Engineer: The target is a cupin from Natronococcus: MTDPVVRSSDNVEYEPVDAADGLEKGVLIDESHGAPNFAIRRFTLAAGAEVPEHTNEVEHEQYVLEGTYVVGIGDEEFEVEAGDSLLIPAGTVHWYRNEGDEPGAFLCAVPNGDDEIELLE

The starting minibinder is: SNKLEGKTQYYAVKAYDEEEDRTVYGLGEVKVENGVPEFRLYKMKNVKLTDYEIELLKEDYREKKEMLEKMSLKELEKWIEKNKVYYGKDIQ

Co-folded model of the target and the binder:
Amino acid sequence: MTDPVVRSSDNVEYEPVDAADGLEKGVLIDESHGAPNFAIRRFTLAAGAEVPEHTNEVEHEQYVLEGTYVVGIGDEEFEVEAGDSLLIPAGTVHWYRNEGDEPGAFLCAVPNGDDEIELLE
Amino acid sequence: SNKLEGKTQYYAVKAYDEEEDRTVYGLGEVKVENGVPEFRLYKMKNVKLTDYEIELLKEDYREKKEMLEKMSLKELEKWIEKNKVYYGKDIQ
Repeated sequence: MTDPVVRSSDNVEYEPVDAADGLEKGVLIDESHGAPNFAIRRFTLAAGAEVPEHTNEVEHEQYVLEGTYVVGIGDEEFEVEAGDSLLIPAGTVHWYRNEGDEPGAFLCAVPNGDDEIELLE
Repeated sequence: SNKLEGKTQYYAVKAYDEEEDRTVYGLGEVKVENGVPEFRLYKMKNVKLTDYEIELLKEDYREKKEMLEKMSLKELEKWIEKNKVYYGKDIQ
């Protein structure tokens, strides 16, 4: 049984994501806080930021907090704005592009996972 | 030496499954050691793919591998820089 946790927003440390200039990641609640099934993270996406194509073992459920920006999911592109919800299926290549003058931000929930891959050839 | 030496890079491998009407993805891996590129194909372990989809991915992989093996290391650097895909928690 894990104790309850409430974290002040002031205690969340945001870290730059090295591979994605203008993207910062704040871990809100994850396994280190005792969450057994999934993590919730908050990302900020600077004006003009471009996050390159990437993929993950697990799906992402997201909720847009601020701004208007473009998300590529597989072969499709979506313009999203604050209040939008989106699903990025597991293994699907995706990217972000904030062409506006204002920062973007989103919540991202992911199941716990180790980003495991399996050799095919 | 070149920028790829000793590093592992990933690129997208994809195929359209017309029977399921969906696009599926795999990860091509290239690693250059002693100036020689080596290639592998992976899938995300927890993503379920049909046997047909796995074969489609292998076809795309083999086609890309054949193309990439013919490149000079300088050409390969340029291709990877344009086509690389990041994998795992290092980005999201």

Analyst: Every structure and outcome here is a computed prediction, with nothing measured in a lab.

Engineer: The first variant makes Val85Leu and Gly88Asp in a binder loop. Val85 rests against target Glu53 and His54, while Gly88 hydrogen-bonds through its backbone to target Thr55 and Asn56. Would you predict a stronger or weaker binder?

Analyst: Stronger, so this becomes the working design. Leu85 also reaches target Thr55 and Val93, while Asp88 gives up the backbone bonds. The longer leucine may fill this patch better, though the two mutations' effects can't be separated.

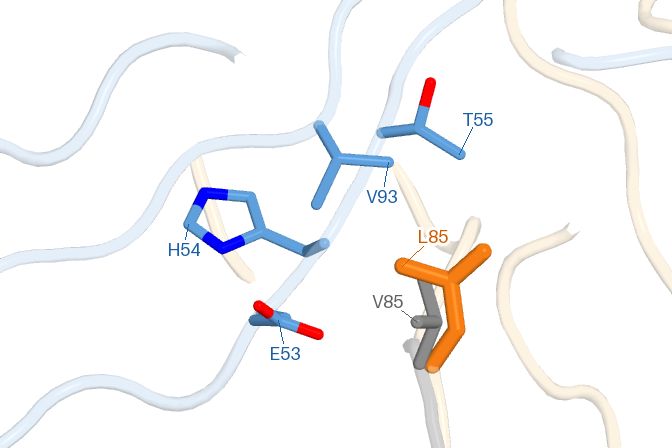
Val85Leu beside target Glu53, His54, Thr55 and Val93, with the old side chain gray, the new one orange and target residues blue. Each close-up shows one of several predicted models, with close polar atoms joined by dashes; the text counts only contacts that most of the models share.

Engineer: Binder Arg40, in the third strand, touches target Leu119, and Tyr61, in the first helix, touches target Glu121. Would Arg40Trp with Tyr61His beat the working design?

Analyst: Probably not; it is predicted to fall short. Trp40 still meets Leu119, but His61 only grazes Glu121, and binder Gln92 loses hydrogen bonds to target His54 and His94. Either loss could contribute.

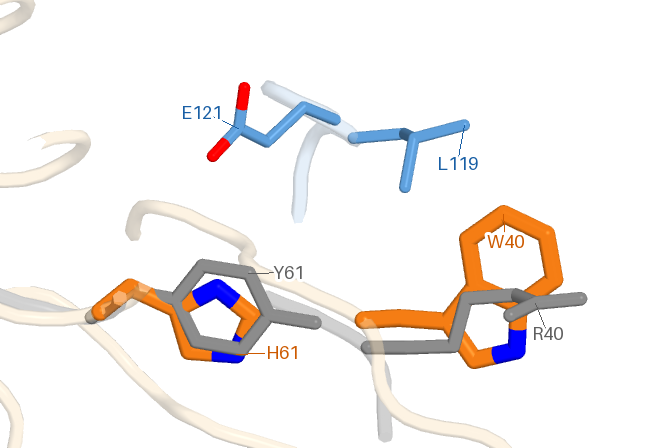
Arg40Trp and Tyr61His with target Leu119 and Glu121.

Engineer: What is the expected outcome of Lys58Glu with Ile91Asn? Helix residue Lys58 lies against target Glu121, and loop residue Ile91 against target Val17, Ala19 and His54.

Analyst: Likely comparable to the working design, which stays. Glu58 puts a negative charge near Glu121, and Asn91 trades nonpolar packing for a hydrogen bond to target Lys25. That bond may offset some of the cost, but the contacts don't fully explain the tie.

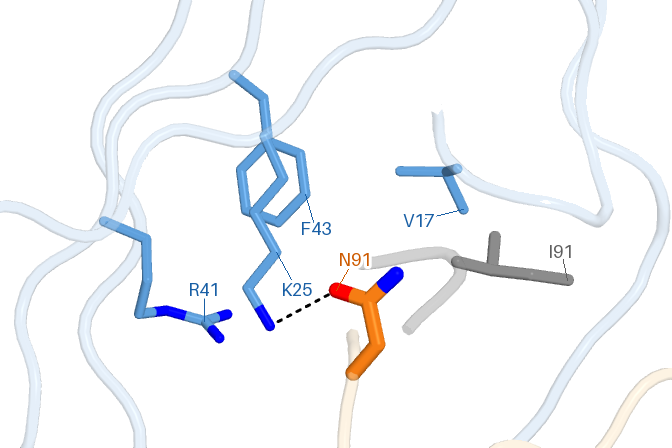
Ile91Asn, with the old binder laid onto the new pose, near target Val17, Lys25, Arg41 and Phe43.

Engineer: In the binder's strands, Leu27 touches target Ile117, while Leu41 touches target Leu120 and pairs with the backbone there and at Glu121. Is binding predicted to be stronger or weaker with Leu27Trp and Leu41Phe?

Analyst: Weaker. Phe41 keeps leucine's contacts and Trp27 adds target Thr55, but binder Val47 leaves target Ala90 and binder Ile54 leaves Leu120. The combined bulk may shift the surrounding packing.

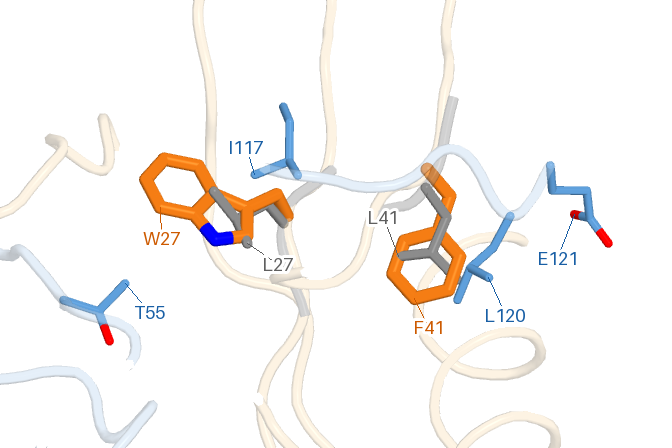
Leu27Trp and Leu41Phe with target Thr55, Ile117, Leu120 and Glu121.

Engineer: Would the loop mutations Tyr86Arg and Lys89Arg beat the working design? Tyr86 covers target Ala19, Pro52 and His54, with backbone bonds to Glu53 and Thr55. Lys89 hydrogen-bonds to target Gly113 and Asp115.

Analyst: Probably not; weaker binding is expected. Arg86 retains only the Thr55 bond. Arg89 adds a bond to target Pro111 but sits near target Arg41. Lost ring packing and repulsion between positive charges are both plausible causes.

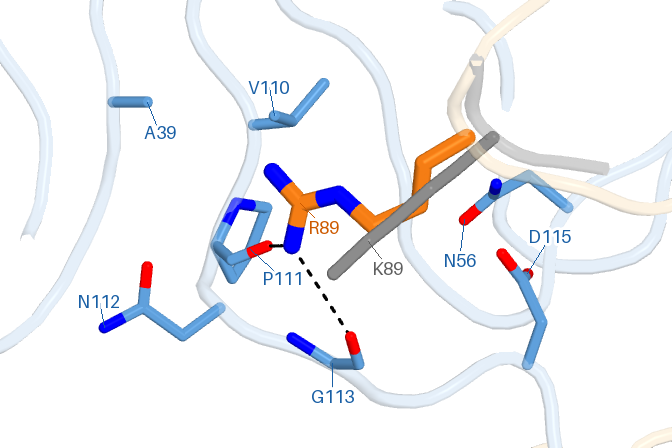
Lys89Arg among target Asn56, Pro111, Gly113 and Asp115.

Engineer: Give me the expected result of Thr23His with Ile54Met. Thr23, in the second strand, just brushes target Asp75, and helix residue Ile54 contacts target Leu120.

Analyst: Likely impaired. His23 gains a hydrogen bond to Asp75 and Met54 still meets Leu120, so the local contacts don't explain it. Farther away, binder Gln92 loses its bond to target His54.

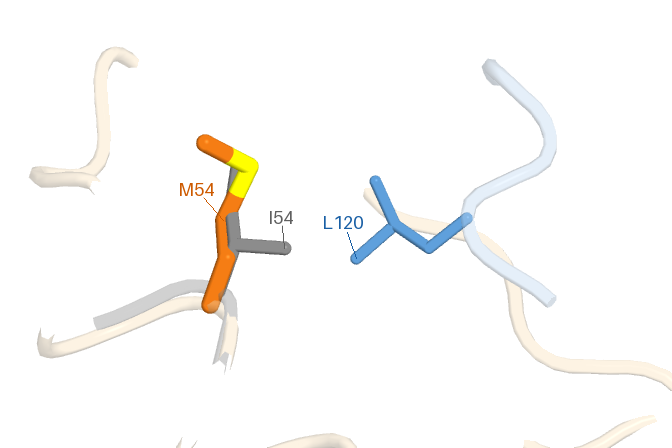
Ile54Met beside target Leu120.

Engineer: Binder Leu85 contacts target Glu53, His54, Thr55 and Val93. The binder's terminal Gln92 nestles by target Phe43 and His60, hydrogen-bonding to His54, His94 and Tyr96. With Leu85Ile and Gln92Ile, would you predict stronger or weaker binding?

Analyst: Weaker. Ile85 keeps only Glu53 and Val93. Ile92 still finds packing partners, including target Leu23, but its side chain cannot hydrogen-bond, which probably suits this histidine-lined pocket poorly.

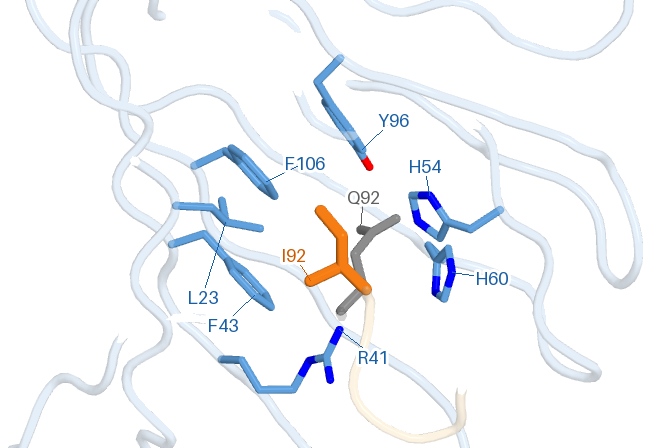
Gln92Ile among target Leu23, Phe43, His54, His60 and Tyr96.

Engineer: Suppose Lys58Ile and Tyr86Thr replace the lysine against target Glu121 and the ring over target Ala19, Pro52 and His54. Would that outdo the working design?

Analyst: Probably not; the prediction puts it behind. Ile58 hardly reaches Glu121, and Thr86 keeps the backbone bonds but loses the ring's packing. Arg86 loses that packing too, suggesting that backbone pairing is only part of this position's job.

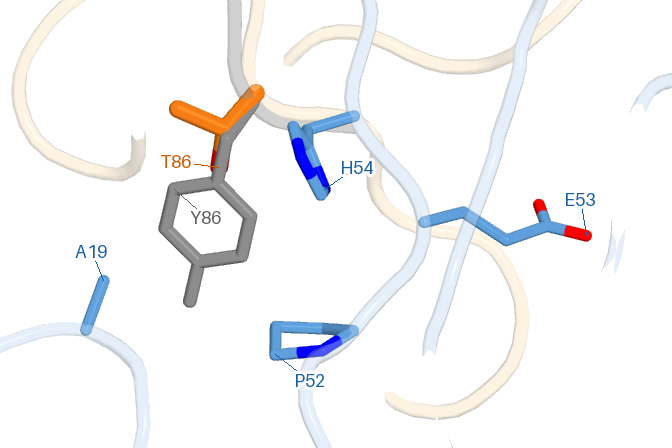
Tyr86Thr with target Ala19, Pro52, Glu53 and His54.

Engineer: What do you expect from Asp21Gly, Leu41Phe and Lys84Arg together? Strand residue Asp21 has no lasting target contact, Leu41 pairs with target Leu120 and Glu121, and loop residue Lys84 skims target Glu53.

Analyst: Likely improved, and all three enter the working design. Their own contacts hardly change, so the cause is unclear. Elsewhere, binder Met44 gains target Gly91, binder Tyr87 gains target Asn56, and binder Asn46 adds a backbone bond to target Glu57. The binder may settle slightly differently.

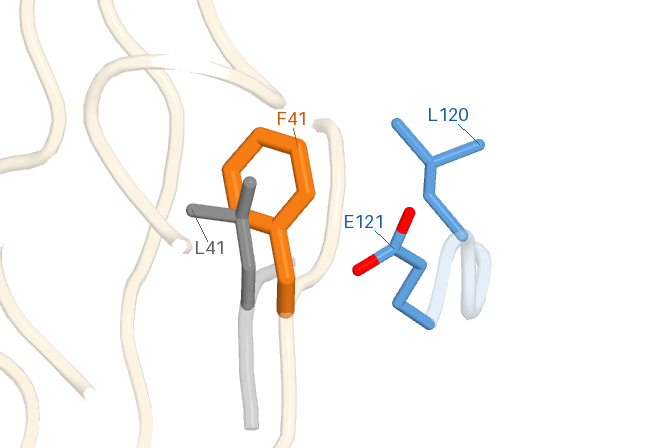
Leu41Phe beside target Leu120 and Glu121.

Engineer: Binder Phe41 now lies on target Leu120, and Met44, in the same strand, on target Thr55, Glu57 and Gly91. Would you predict Phe41Ile with Met44Leu to be stronger or weaker?

Analyst: Weaker. Ile41 preserves the backbone pairing, while Leu44 swaps Gly91 for target Asn56, and binder Asn46 loses its new backbone bond. Branched leucine may fit here less well than flexible methionine, although Ile41 could also be responsible.

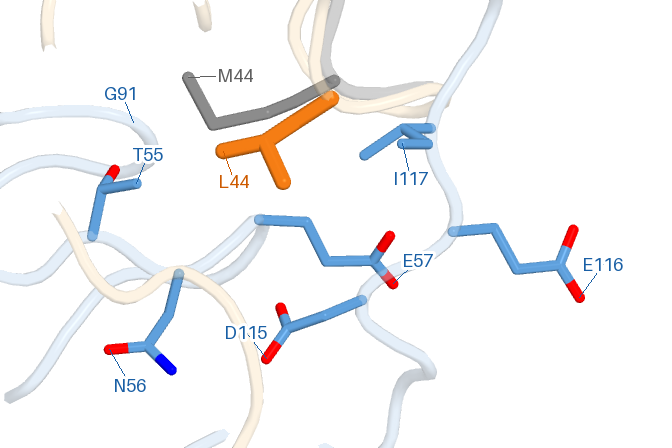
Met44Leu near target Thr55, Asn56, Glu57 and Gly91.

Engineer: Would Phe41Leu, Tyr42Thr and Ile91Leu beat the working design? Phe41 touches target Leu120, its strand neighbor Tyr42 spans target Ile117, Glu118 and Leu119, and Ile91 meets target Val17, Ala19 and His54.

Analyst: Probably not; it is predicted to fall far short. All three replacements keep those partners, so the contacts say little about why. Threonine may cover the target strand less fully than a tyrosine ring.

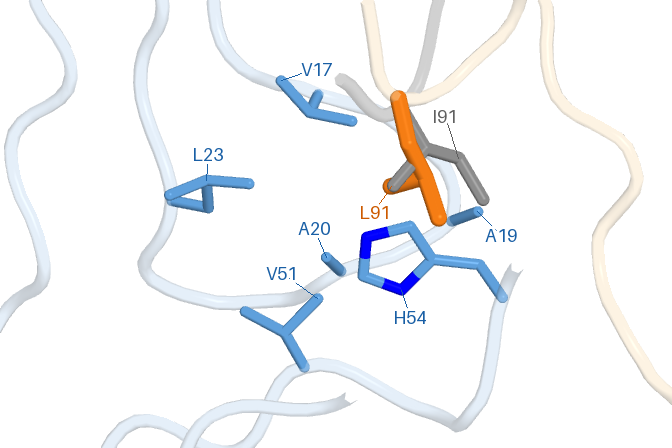
Ile91Leu among target Val17, Ala19, Val51 and His54.

Engineer: Give the expected outcome of the loop mutations Lys45Asn, Tyr87Met and Asp88Arg. Lys45 forms a salt bridge with target Glu116. Tyr87 contacts target Thr55, Asn56, Asp115 and Ile117 and bonds to the Glu116 backbone. Asp88 only skirts the target.

Analyst: Likely greatly impaired. Asn45 loses the salt bridge, and Met87 keeps only Asp115. Arg88 hydrogen-bonds to target Thr55, Gly113 and Asp115, but that apparently cannot make up for the missing ring and charge pair.

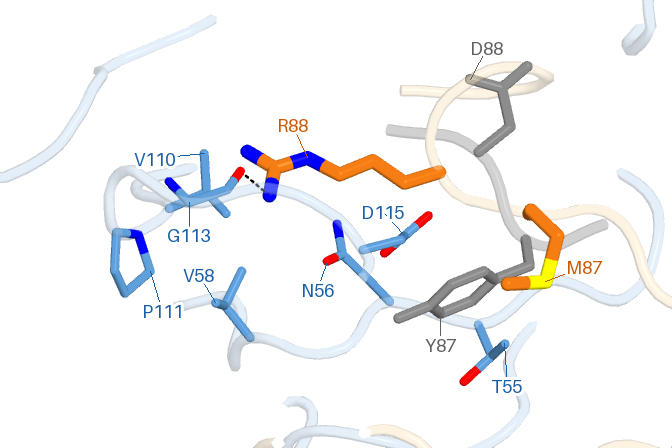
Tyr87Met and Asp88Arg with target Thr55, Asn56, Gly113 and Asp115.

Engineer: Is the prediction stronger or weaker for Tyr42Leu, Lys45Arg and Leu85Asn? Tyr42 lies along target Ile117 to Leu119, Lys45 pairs with target Glu116, and Leu85 covers target Glu53 to Thr55 and Val93.

Analyst: Far weaker. The binder can't be placed reliably, so there are no new contacts to interpret. Removing a ring at 42 while making 85 polar might undermine separate packing sites at once.

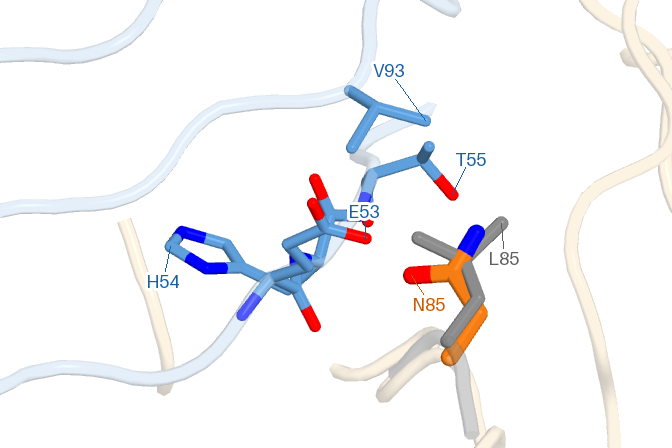
Leu85Asn with target Glu53, His54, Thr55 and Val93.

Engineer: Binder Phe41 pairs with target Leu120 and Glu121, and binder Arg62 reaches from the helix to form a salt bridge with that glutamate. Would Phe41Ala with Arg62Lys surpass the working design?

Analyst: Probably not; it is expected to bind less well. Ala41 still holds Leu120 but loses the backbone bond to Glu121, and Lys62 makes no persistent contact despite keeping the charge. The target's chain end is probably less well secured.

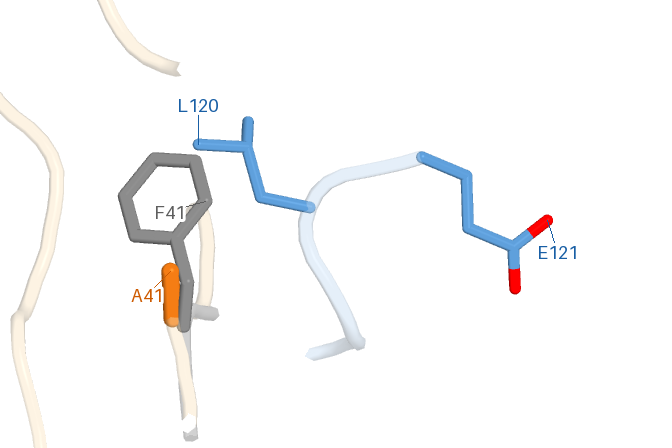
Phe41Ala beside target Leu120 and Glu121.

Engineer: What is expected of Arg40Lys, Asp88Ser and Ile91Tyr? Arg40 touches target Leu119, Asp88 grazes target Thr55, Asn56 and Asp115, and Ile91 sits against target Val17, Ala19 and His54.

Analyst: Likely impaired. Lys40 keeps Leu119, Ser88 regains backbone pairing with Thr55, and Tyr91 exchanges Ala19 for a bond to the target's Asp18 backbone. Binder Gln92 loses bonds to target Arg41 and His54, perhaps nudged by its larger neighbor.

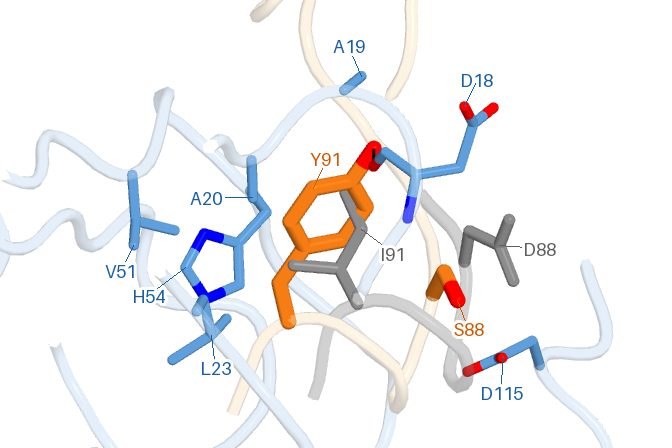
Ile91Tyr and Asp88Ser with target Asp18, Ala19, His54 and Asp115.

Engineer: Binder Tyr25, in the second strand, rests on target Thr92 and Val93. Binder Leu85 shares Val93 and covers target Glu53 to Thr55. Would you predict stronger or weaker binding with Tyr25Gln and Leu85Phe?

Analyst: Much weaker, with no dependable bound arrangement to inspect. Both mutations border Val93, so lost aromatic packing at 25, crowding at 85, or both could be responsible.

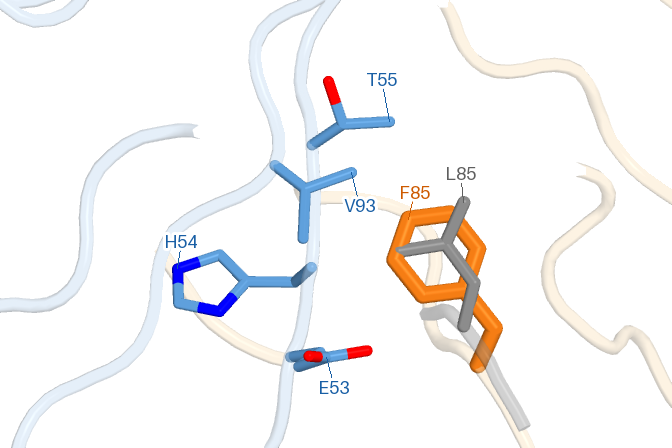
Leu85Phe with target Glu53, His54, Thr55 and Val93.

Engineer: Would Tyr42Trp with Ile54Ser beat the working design? Tyr42 covers target Ile117 to Leu119, while Ile54 now only brushes target Leu120.

Analyst: Probably not; it is predicted to trail badly. Trp42 keeps the same partners, Ser54 has no stable contact, and binder Asn46 loses packing and a backbone bond with target Glu57. The larger ring may shift the strand, or serine, a poor helix former, may unsettle the helix.

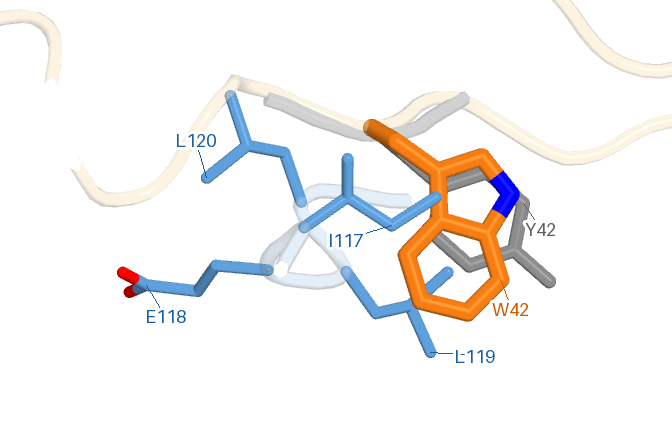
Tyr42Trp along target Ile117, Glu118, Leu119 and Leu120.

Engineer: Give the expected result of Tyr25Gln with Phe41Met, replacing one ring on target Thr92 and Val93 and another on target Leu120.

Analyst: Likely severely impaired. Met41 preserves phenylalanine's contacts. Gln25 still touches Val93 and bonds to its backbone, but loses Thr92. Both variants containing Tyr25Gln fare very poorly, which suggests the ring matters, though neither isolates it.

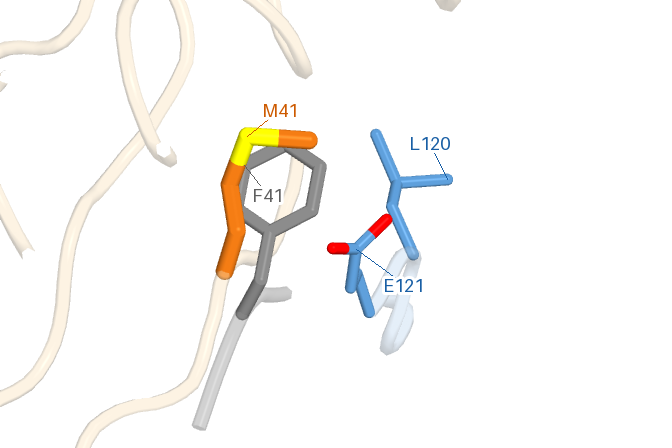
Phe41Met beside target Leu120 and Glu121.

Engineer: Would you predict Tyr42Glu, Tyr86Phe and Tyr87His to be stronger or weaker together? Tyr42 spans target Ile117 to Leu119, Tyr86 covers target Ala19, Pro52 and His54, and Tyr87 links target Thr55 and Asn56 with Asp115 to Ile117.

Analyst: Far weaker. Phe86 keeps tyrosine's contacts, but His87 retains only Ile117. Glu42 keeps its partners while bringing a negative charge alongside target Glu118. That makes 42 and 87 the likelier causes.

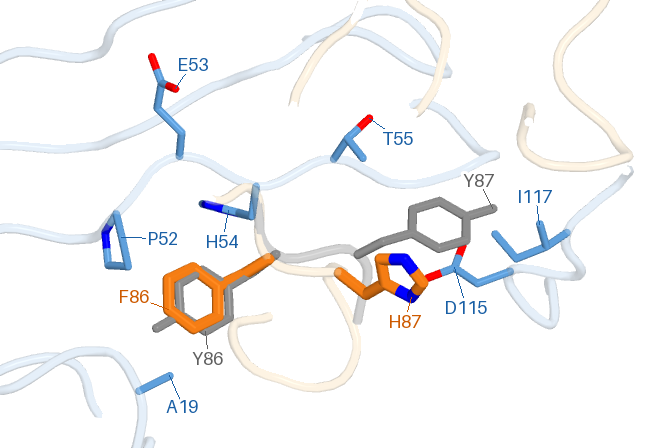
Tyr86Phe and Tyr87His with target Ala19, Pro52, His54, Thr55, Asp115 and Ile117.

Engineer: Which design comes out best overall?

Analyst: The one carrying Asp21Gly, Leu41Phe, Lys84Arg, Val85Leu and Gly88Asp. It is predicted to bind far better than the start, with a confidently modelled interface: SNKLEGKTQYYAVKAYDEEEGRTVYGLGEVKVENGVPEFRFYKMKNVKLTDYEIELLKEDYREKKEMLEKMSLKELEKWIEKNRLYYDKDIQ

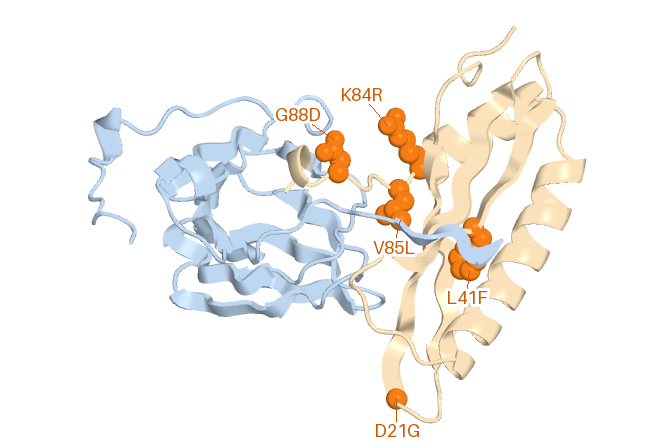
The whole final complex, with the target pale blue, the binder pale orange and side chains that differ from the start as orange spheres.

Engineer: What does this target want from a binder?

Analyst: The predictions favor a binder strand paired with target Glu116 to Glu121. On the binder, that means Phe41 against the nonpolar target Leu120, a flat Tyr42 ring, and positive Lys45 and Arg62 facing the glutamates at either end. Nearby, flexible Met44 and polar Asn46 meet target Glu57, and aromatic Tyr25 covers target Thr92 and Val93.

They also favor a binder loop running along target Glu53 to Thr55, with leucine at 85, a ring at 86, tyrosine at 87, and Gln92 hydrogen-bonding in the histidine-lined pocket. Isoleucine suits 91, though a variant with asparagine ties.

They disfavor replacing the binder's Tyr25, Tyr42 or Tyr87, making 85 polar or bulkier, and making 92 nonpolar. Extra hydrogen bonds generally don't rescue variants that lose ring packing. Since every variant combines mutations, each single-position preference remains an inference.